Engineer: A glutamate on a helix of the target lies against both a tryptophan and a methionine of our nanobody. The target is a ubiquitin-like domain-containing protein from Flavobacteriaceae.

Target sequence: MADVTVNFKHPTDGRVISVTLDDSMTGQEVIGELIANEFVPASSEGYNIAIKGGRQLTNGKTLLENEVKDNDTIRVIPATDAGNITF

Starting nanobody: QVQLQESGGGLVQAGGSLRLSCAVSGSSDDNKRDDWYRQAPGKQRELVASLWAPDMAVYADSVKGRFTITRDNAKNTVYLQMNSLKPEDTAVYYCHAEASGEMVDRRSRDYWGQGTQVTVSS

Computed backbone of the complex, before any changes:
């Protein structure tokens, strides 16, 4: 019953989707839905998610445990070499 | 055979509200995802709202906070509640359902309605 509404930003094309979801979902589960619904392609290396401004979320923790708040913008980041930082 | 039928479109003043309905008839596999799309003249069709999971609703940034997608399983009907309508919401709205397994044959299970016109006047 505790919903949170956030914005996911696509890693390369700048698309933004607004998502209302249960804050008990984990980052890993959310990434799974983003892949399953073709927002991002499947990746053997996976993805990380980060709140705009740089804070990376822990994929094994829930959105609540990651302190995600309404209207946060969450960037989806390929879990490839971290040296390729988006400006 | 599954059929999707939209209703509830029409002409409304800016700031007004409409509720679109998408009645699903015919028997098929369980729906895995329900969507609303829209297409304005000369524009590409765009996703407006999607129900990816019972507790996970996705909205285009342009409609967030104004539109709400819901499903009534007893009536086998998907709704799009549209509030605070703007002239730029003018488009033909299509409902879409995906009723197949995610990995095997999604395209053969896609069902589209005929579309319903929504016109928002200033």
């Amino acid at each position: 019953m505790a919903d949170v509404t956030v914005n996911f930003k696509h890693p390369t094309d700048g698309r933004v989707i607004s998502v209302t979801l249960d804050d008990s979902m984990t980052g890993q589960e959310v990434i799974g839905e983003l892949i399953a619904n073709e927002f991002v392609p499947a990746s053997s290396e996976g993805y990380n998610i980060a709140i705009k401004g740089g804070r990376q979320l822990t994929n094994g923790k829930t959105l609540l445990e990651n302190e995600v708040k309404d209207n946060d913008t969450i960037r989806v980041i390929p879990a490839t070499d971290a040296g390729n930082i988006t400006f | 055979q599954v059929q999707l039928q939209e209703s509830g479109g029409g002409l409304v003043q800016a700031g007004g509200s409409l509720r679109l309905s998408c009645a699903v008839s015919g028997s098929s596999d369980d729906n895995k995802r329900d969507d609303w799309y829209r297409q304005a003249p000369g524009k590409q069709r765009e996703l407006v709202a999607s129900l990816w999971a019972p507790d996970m609703a996705v909205y285009a940034d342009s409609v967030k906070g104004r539109f709400t997608i819901t499903r009534d399983n007893a009536k086998n009907t998907v709704y799009l509640q549209m509030n605070s309508l703007k002239p730029e919401d003018t488009a033909v709205y299509y409902c879409h359902a995906e009723a197949s397994g995610e990995m095997v044959d999604r395209r053969s299970r896609d069902y589209w309605g005929q579309g319903t016109q929504v016109t928002v006047s200033s």

Analyst: That glutamate is E33, numbering sequentially along each chain rather than by an antibody scheme. The binder's W52 and M56, both in CDR2, meet it, while binder A57 and Y59 form backbone hydrogen bonds with T20 and S18 on a target strand. Every structure and outcome here comes from computation, not from an assay. Each variant is compared with the parent sequence, the best design so far, and only an improvement is carried forward.

Engineer: Tell me whether D55S with R106G affects how the binder binds the target.

Analyst: It seems to: predicted binding improves, making this the parent sequence. Serine keeps the backbone hydrogen bond to target D22 and removes a negative charge beside it, plausibly easing repulsion. Position 106 in CDR3 has no steady contact either way, though its share can't be separated. Binder K64, in the framework, loses its contacts with target N7 and S18.

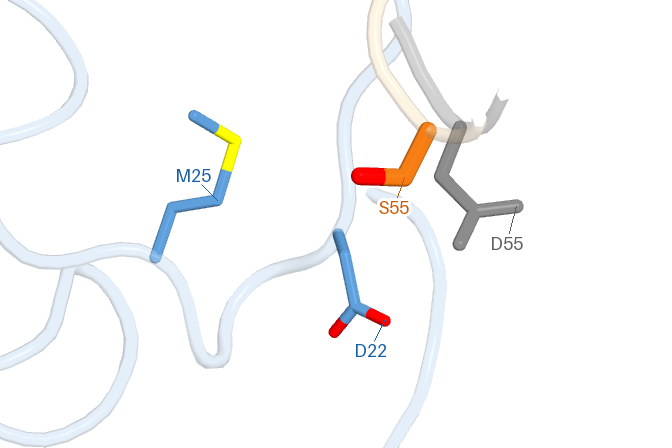
D55S near target D22 and M25, with the old side chain gray, the new one orange and target residues blue. Dashes in these pictures mark polar contacts in a single prediction; the text goes by what most predictions agree on, which may be fewer bonds.

Engineer: Does binding survive P54R with Y59V intact?

Analyst: Yes, and it improves greatly in the prediction, so both carry forward. Proline had no steady contact, whereas arginine lies against target M25 and forms salt bridges with E29 and E33, a likely good match for this acidic helix. Valine keeps the backbone bond to target S18. Binder K64 regains its contacts, while S55 loses its bond to target D22.

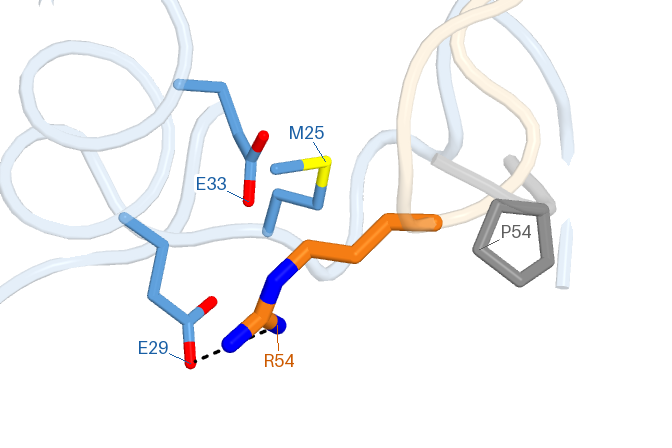
P54R with target M25, E29 and E33.

Engineer: Tighter or looser binding after A53W with V59I?

Analyst: Much looser, as modelled. Tryptophan presses against target E33, which alanine only grazed, and isoleucine keeps the bond to target S18. Binder R54 no longer rests against target E29, so the bulky ring may disturb its neighbor.

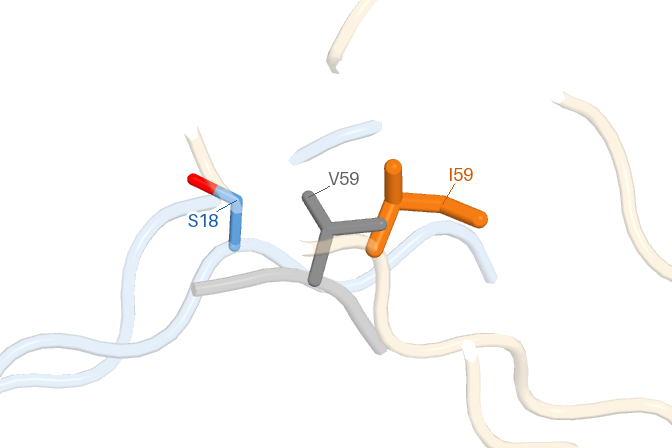
V59I beside target S18.

Engineer: What's the likely effect of W52M with V59Y?

Analyst: Likely a large loss in binding, with no reliable placement on the target. W52 spans target I17, E33, L34 and N37, and flexible methionine probably can't replace that broad ring. Tyrosine at 59 was compatible with docking in the starting design, which points toward W52M.

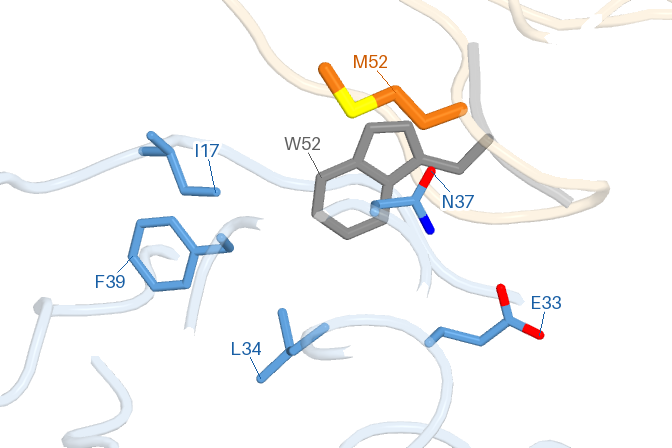
W52M with target I17, E33, L34, N37 and F39.

Engineer: Is binding to the target enhanced by the R33S, V58A variant?

Analyst: No, it is predicted to be sharply diminished, and the docking becomes uncertain. In the parent sequence, R33 in CDR1 hydrogen-bonds to the backbone of target N37, and V58 covers target I17 and V19. Shorter side chains would presumably give up both the bond and that hydrophobic cover.

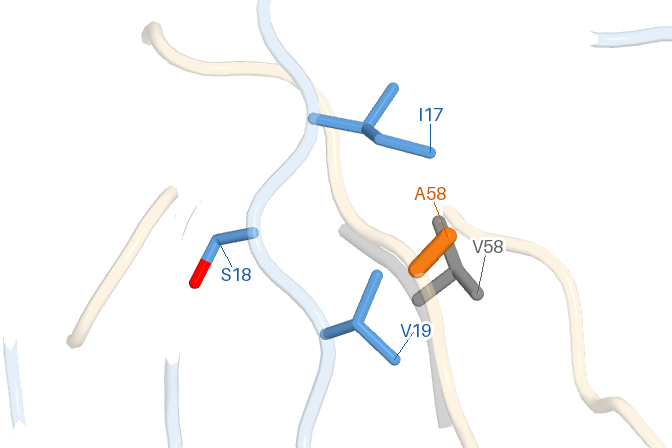
V58A laid onto the earlier design's pose, with target I17, S18 and V19.

Engineer: If we swap in D34M, A57R, E98L and S100R, does the binder hold onto the target any differently?

Analyst: Yes, it is predicted to hold on better, and this becomes the parent sequence. R57 keeps alanine's backbone bond to target T20, lies along that residue and adds a salt bridge to target D3. R100 in CDR3 gains a hydrogen bond to target N37. Positions 34 and 98 still make no steady contact, and binder R54 slips off target E33. More positive charge plausibly suits this acidic surface, but no replacement is isolated.

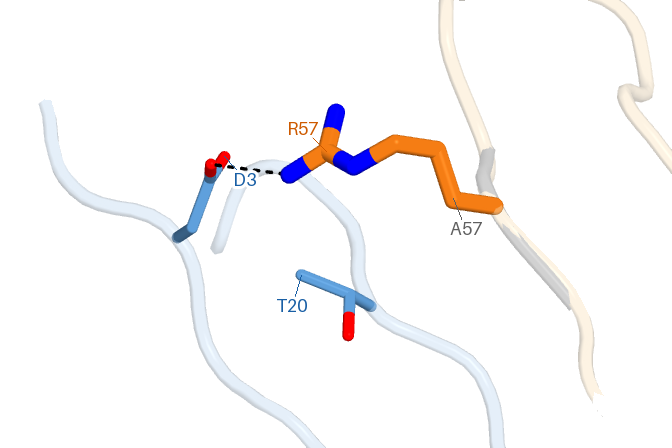
A57R with target D3 and T20.

Engineer: Tell me whether R33S, W52M, A53G and R57I together affect binding.

Analyst: They seem to: predicted binding weakens greatly, and no arrangement is convincing. Binder R33 and A53 make only glancing contacts in this parent sequence, so losing the W52 ring and R57's salt bridge to target D3 is the likelier explanation.

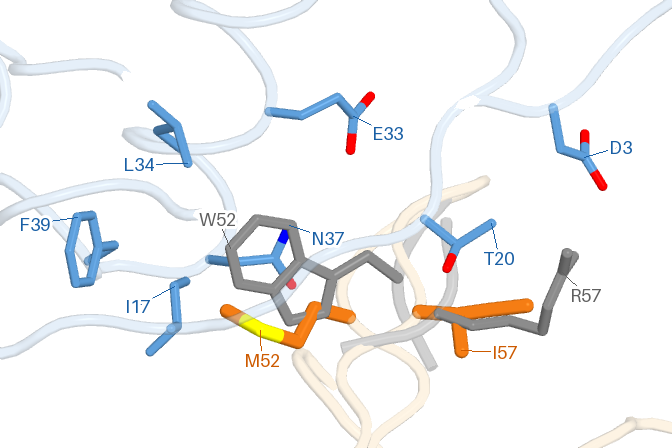
W52M and R57I with target D3, I17, T20, E33, L34, N37 and F39.

Engineer: Does binding survive R57P with V59P intact?

Analyst: No, it weakens severely in the prediction, with no dependable pose. These positions make the backbone bonds to target T20 and S18. Proline lacks an amide hydrogen and constrains the chain, so two of them probably spoil the pairing. The charge facing target D3 goes too.

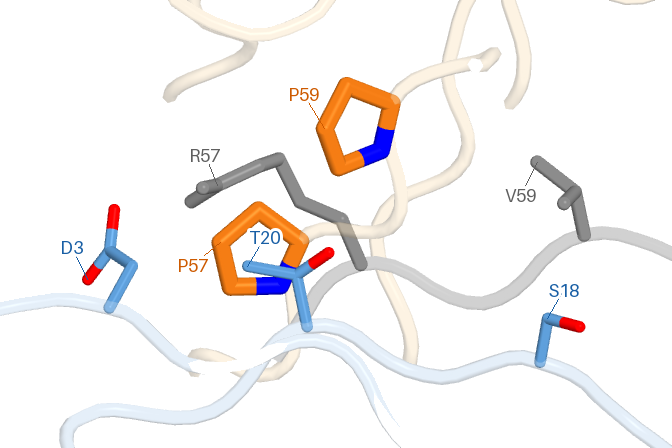
R57P and V59P with target D3, S18 and T20.

Engineer: Tighter or looser after R33Y with R54Y?

Analyst: Far looser, by prediction. Y33 settles against target N37, Y54 covers target M25, E29 and E33, and binder W52 and A53 also gain contacts. But the salt bridge to target E29 is gone, suggesting that added contact doesn't make up for the charge.

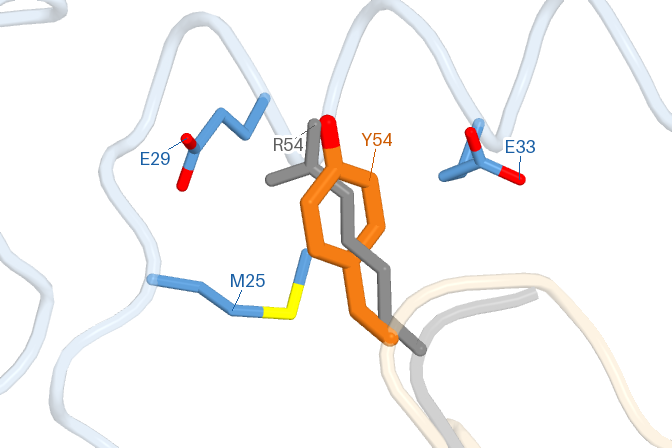
R54Y with target M25, E29 and E33.

Engineer: What's the likely effect of A53S, R54F, R57K and R100K?

Analyst: Likely a loss in binding. Serine, like alanine, just brushes target E33. Phenylalanine covers target M25, E29 and E33 but can't form a salt bridge. K57 keeps only the backbone bond to target T20, and K100 drops the bond to target N37. Lysine preserves charge, but apparently not the contacts of arginine's longer, forked side chain.

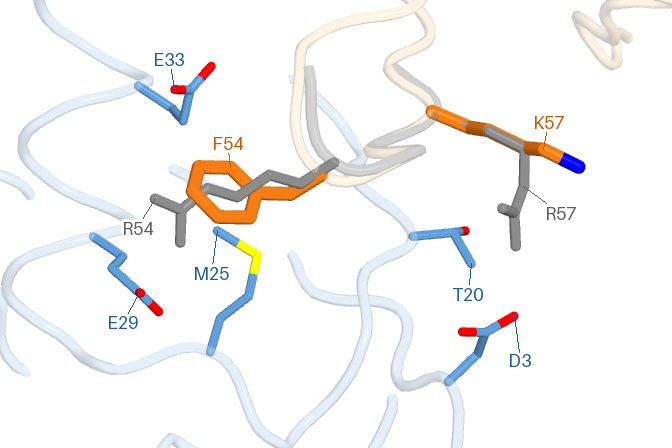
R54F and R57K with target D3, T20, M25, E29 and E33.

Engineer: Is binding enhanced by the W52Q, V59L variant?

Analyst: No, computed binding is greatly diminished, and the binder's position is unresolved. Glutamine is smaller and more polar than tryptophan, probably a poor partner for target I17 and L34. Leucine's effect on the bond to target S18 can't be read.

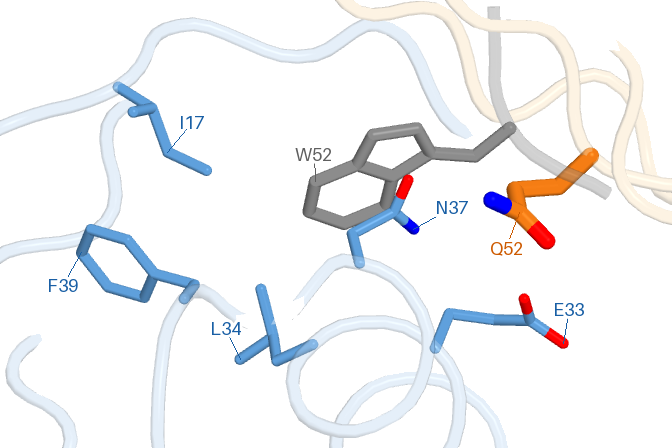
W52Q with target I17, E33, L34, N37 and F39.

Engineer: If we swap in R33G and R57G, does the binder hold on any differently?

Analyst: Yes, it is predicted to lose its hold badly, with no trustworthy docking. R33 only skims target N37, but R57 supplies side-chain contacts to target D3 and T20. Glycine removes those and may make both loops floppier.

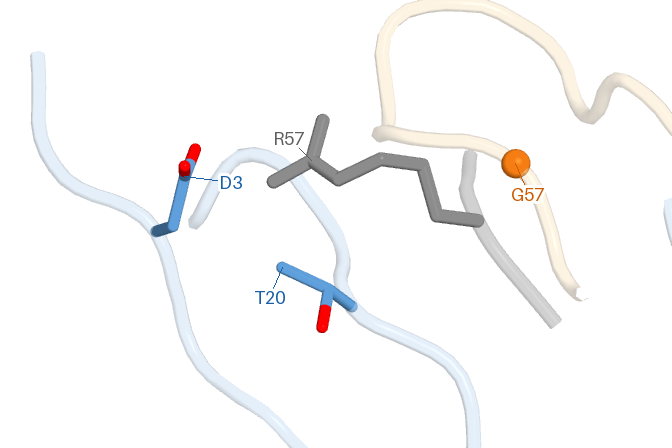
R57G with target D3 and T20.

Engineer: Tell me whether W52S with V59H affects binding.

Analyst: It seems to: modelled binding weakens drastically, and the complex is poorly defined. Serine is too small to span target I17, E33, L34 and N37 as tryptophan does. Histidine opposite target S18 may contribute too.

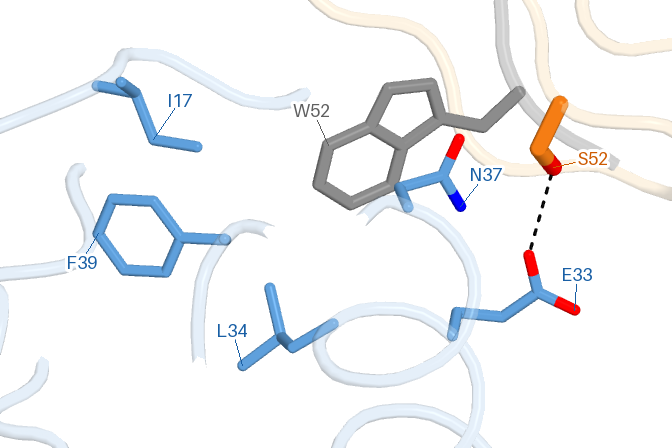
W52S with target I17, E33, L34, N37 and F39.

Engineer: Does binding survive R33G, R54Y, S55L and V58F intact?

Analyst: No, the prediction is much weaker and offers no credible pose. Tyrosine gives up the charge facing target E29, and phenylalanine may crowd target I17 and V19, where valine fits. Binder R33 and S55 had only faint contacts to lose. Blame can't be divided among the four.

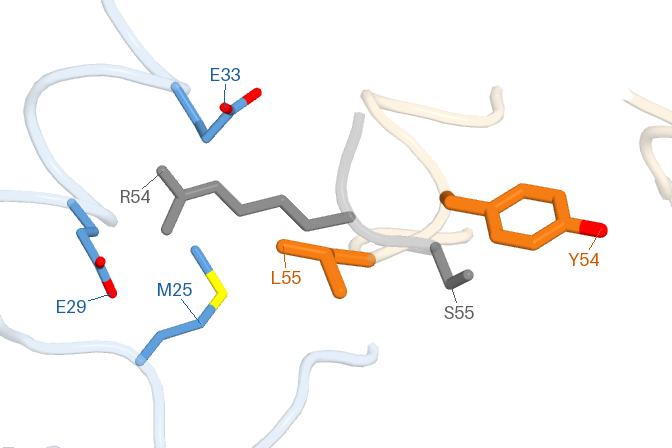
R54Y and S55L with target M25, E29 and E33.

Engineer: Tighter or looser after R54L with V59Y?

Analyst: Considerably looser, as computed. Leucine still meets target M25 and E29, but without the salt bridge. Y59 loses the backbone bond to target S18, and binder K64 its bond to target N7. Binder R100 gains contact with target A36, which apparently can't offset weakening both the helix and strand contacts.

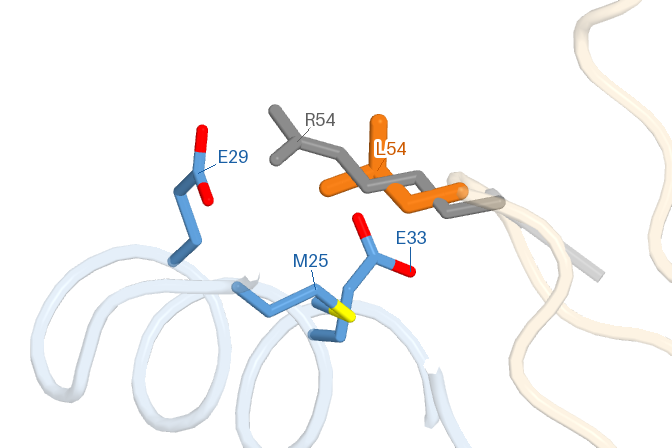
R54L with target M25, E29 and E33.

Engineer: What's the likely effect of W52E, R54K, V58I and R100F?

Analyst: Likely a large loss, with the binding mode left in doubt. Glutamate replaces the ring with a negative charge near target E33, I17 and L34, an unpromising combination. The other replacements alter side chains that meet target E29, V19 and N37, so the cause may be shared.

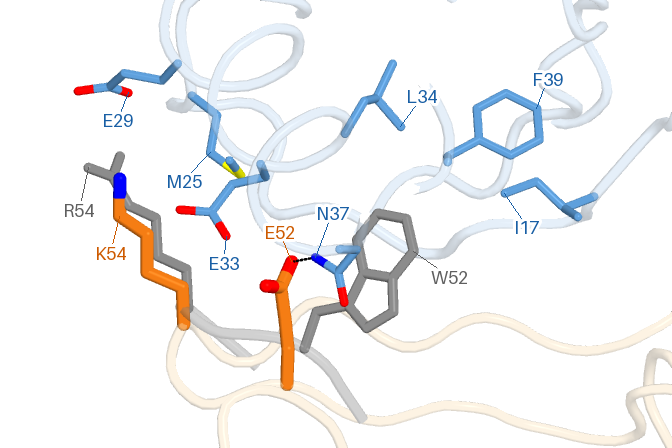
W52E and R54K with target I17, M25, E29, E33, L34, N37 and F39.

Engineer: Is binding enhanced by the R33P, V59P variant?

Analyst: No, it is diminished in the prediction, though the binder still docks. Position 33 stays in light contact with target N37. P59 loses the backbone bond to target S18, as proline's missing amide hydrogen would suggest, and binder K64 loses its bond to target N7.

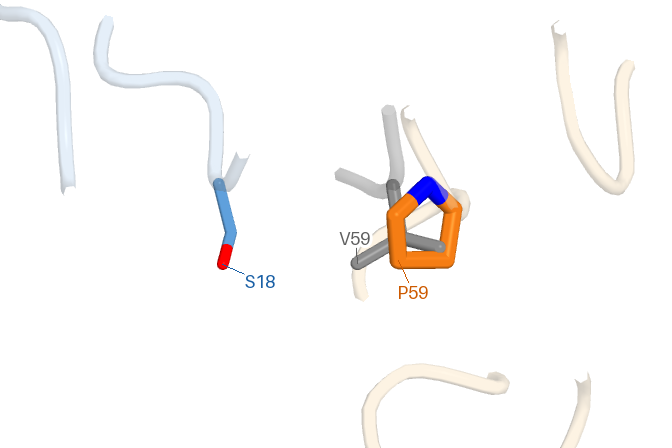
V59P beside target S18.

Engineer: If we swap in R33M and V59T, does the binder hold on any differently?

Analyst: Yes, it is expected to lose much of its hold. Methionine grazes target N37 as arginine did, threonine keeps the bond to target S18, and binder R54 gains contact with target E33. The contacts don't explain this loss.

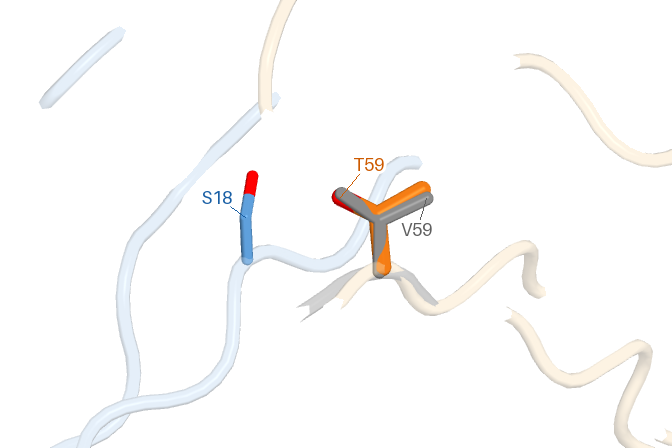
V59T beside target S18.

Engineer: Tell me whether A53D with S55D affects binding.

Analyst: It seems to: predicted binding improves, and both replacements are kept. D53 puts a like charge near target E33, which alanine only brushed, so the contacts don't explain the gain. D55, like serine, lightly meets target T20, with no sign of its original closeness to target D22. Any penalty for aspartate there seems to depend on its surroundings.

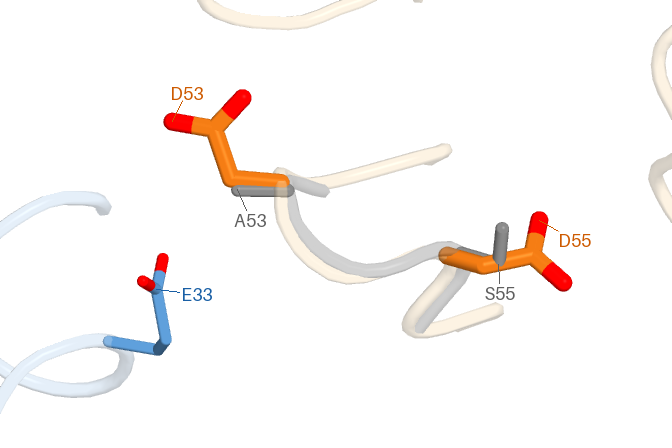
A53D and S55D with target E33.

Engineer: Which design is best overall?

Analyst: That last variant, which has a confidently modelled interface and is predicted to bind far better than the start.

Final nanobody: QVQLQESGGGLVQAGGSLRLSCAVSGSSDDNKRMDWYRQAPGKQRELVASLWDRDMRVVADSVKGRFTITRDNAKNTVYLQMNSLKPEDTAVYYCHALARGEMVDGRSRDYWGQGTQVTVSS

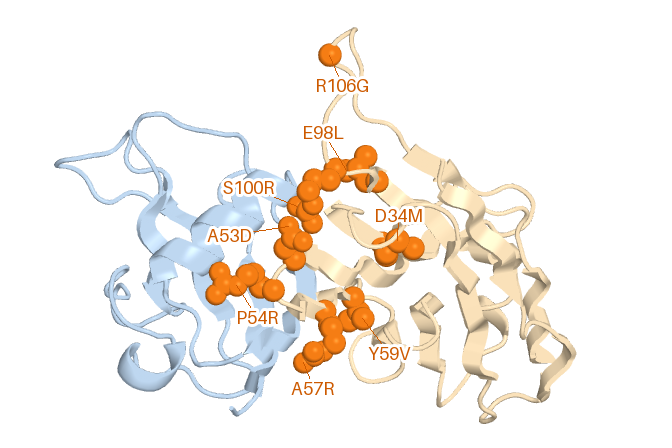
The whole final complex, with the target pale blue, the binder pale orange and side chains that differ from the start as orange spheres.

Engineer: What does this target want from a binder?

Analyst: The predictions favor a CDR2 that pairs with the target's strand while gripping its helix. They favor tryptophan at binder position 52, across target I17, E33, L34 and N37, and arginines at 54 and 57 for salt bridges to target E29 and D3. Binder M56, never varied, covers target V19, L21, M25 and E33, while compact, hydrophobic V58 covers I17 and V19. Binder R57 and V59 supply backbone bonds to target T20 and S18, with framework K64 reaching target N7.

The predictions disfavor smaller or polar residues at 52, uncharged ones at 54, and prolines along the paired strand. Every variant replacing binder R33 or V59 also fares worse, so both are worth keeping, even where the contacts give no reason. Since replacements always come in groups, these preferences are inferences. They favor positive charge where it can reach a target carboxylate, without ruling out aspartates nearby.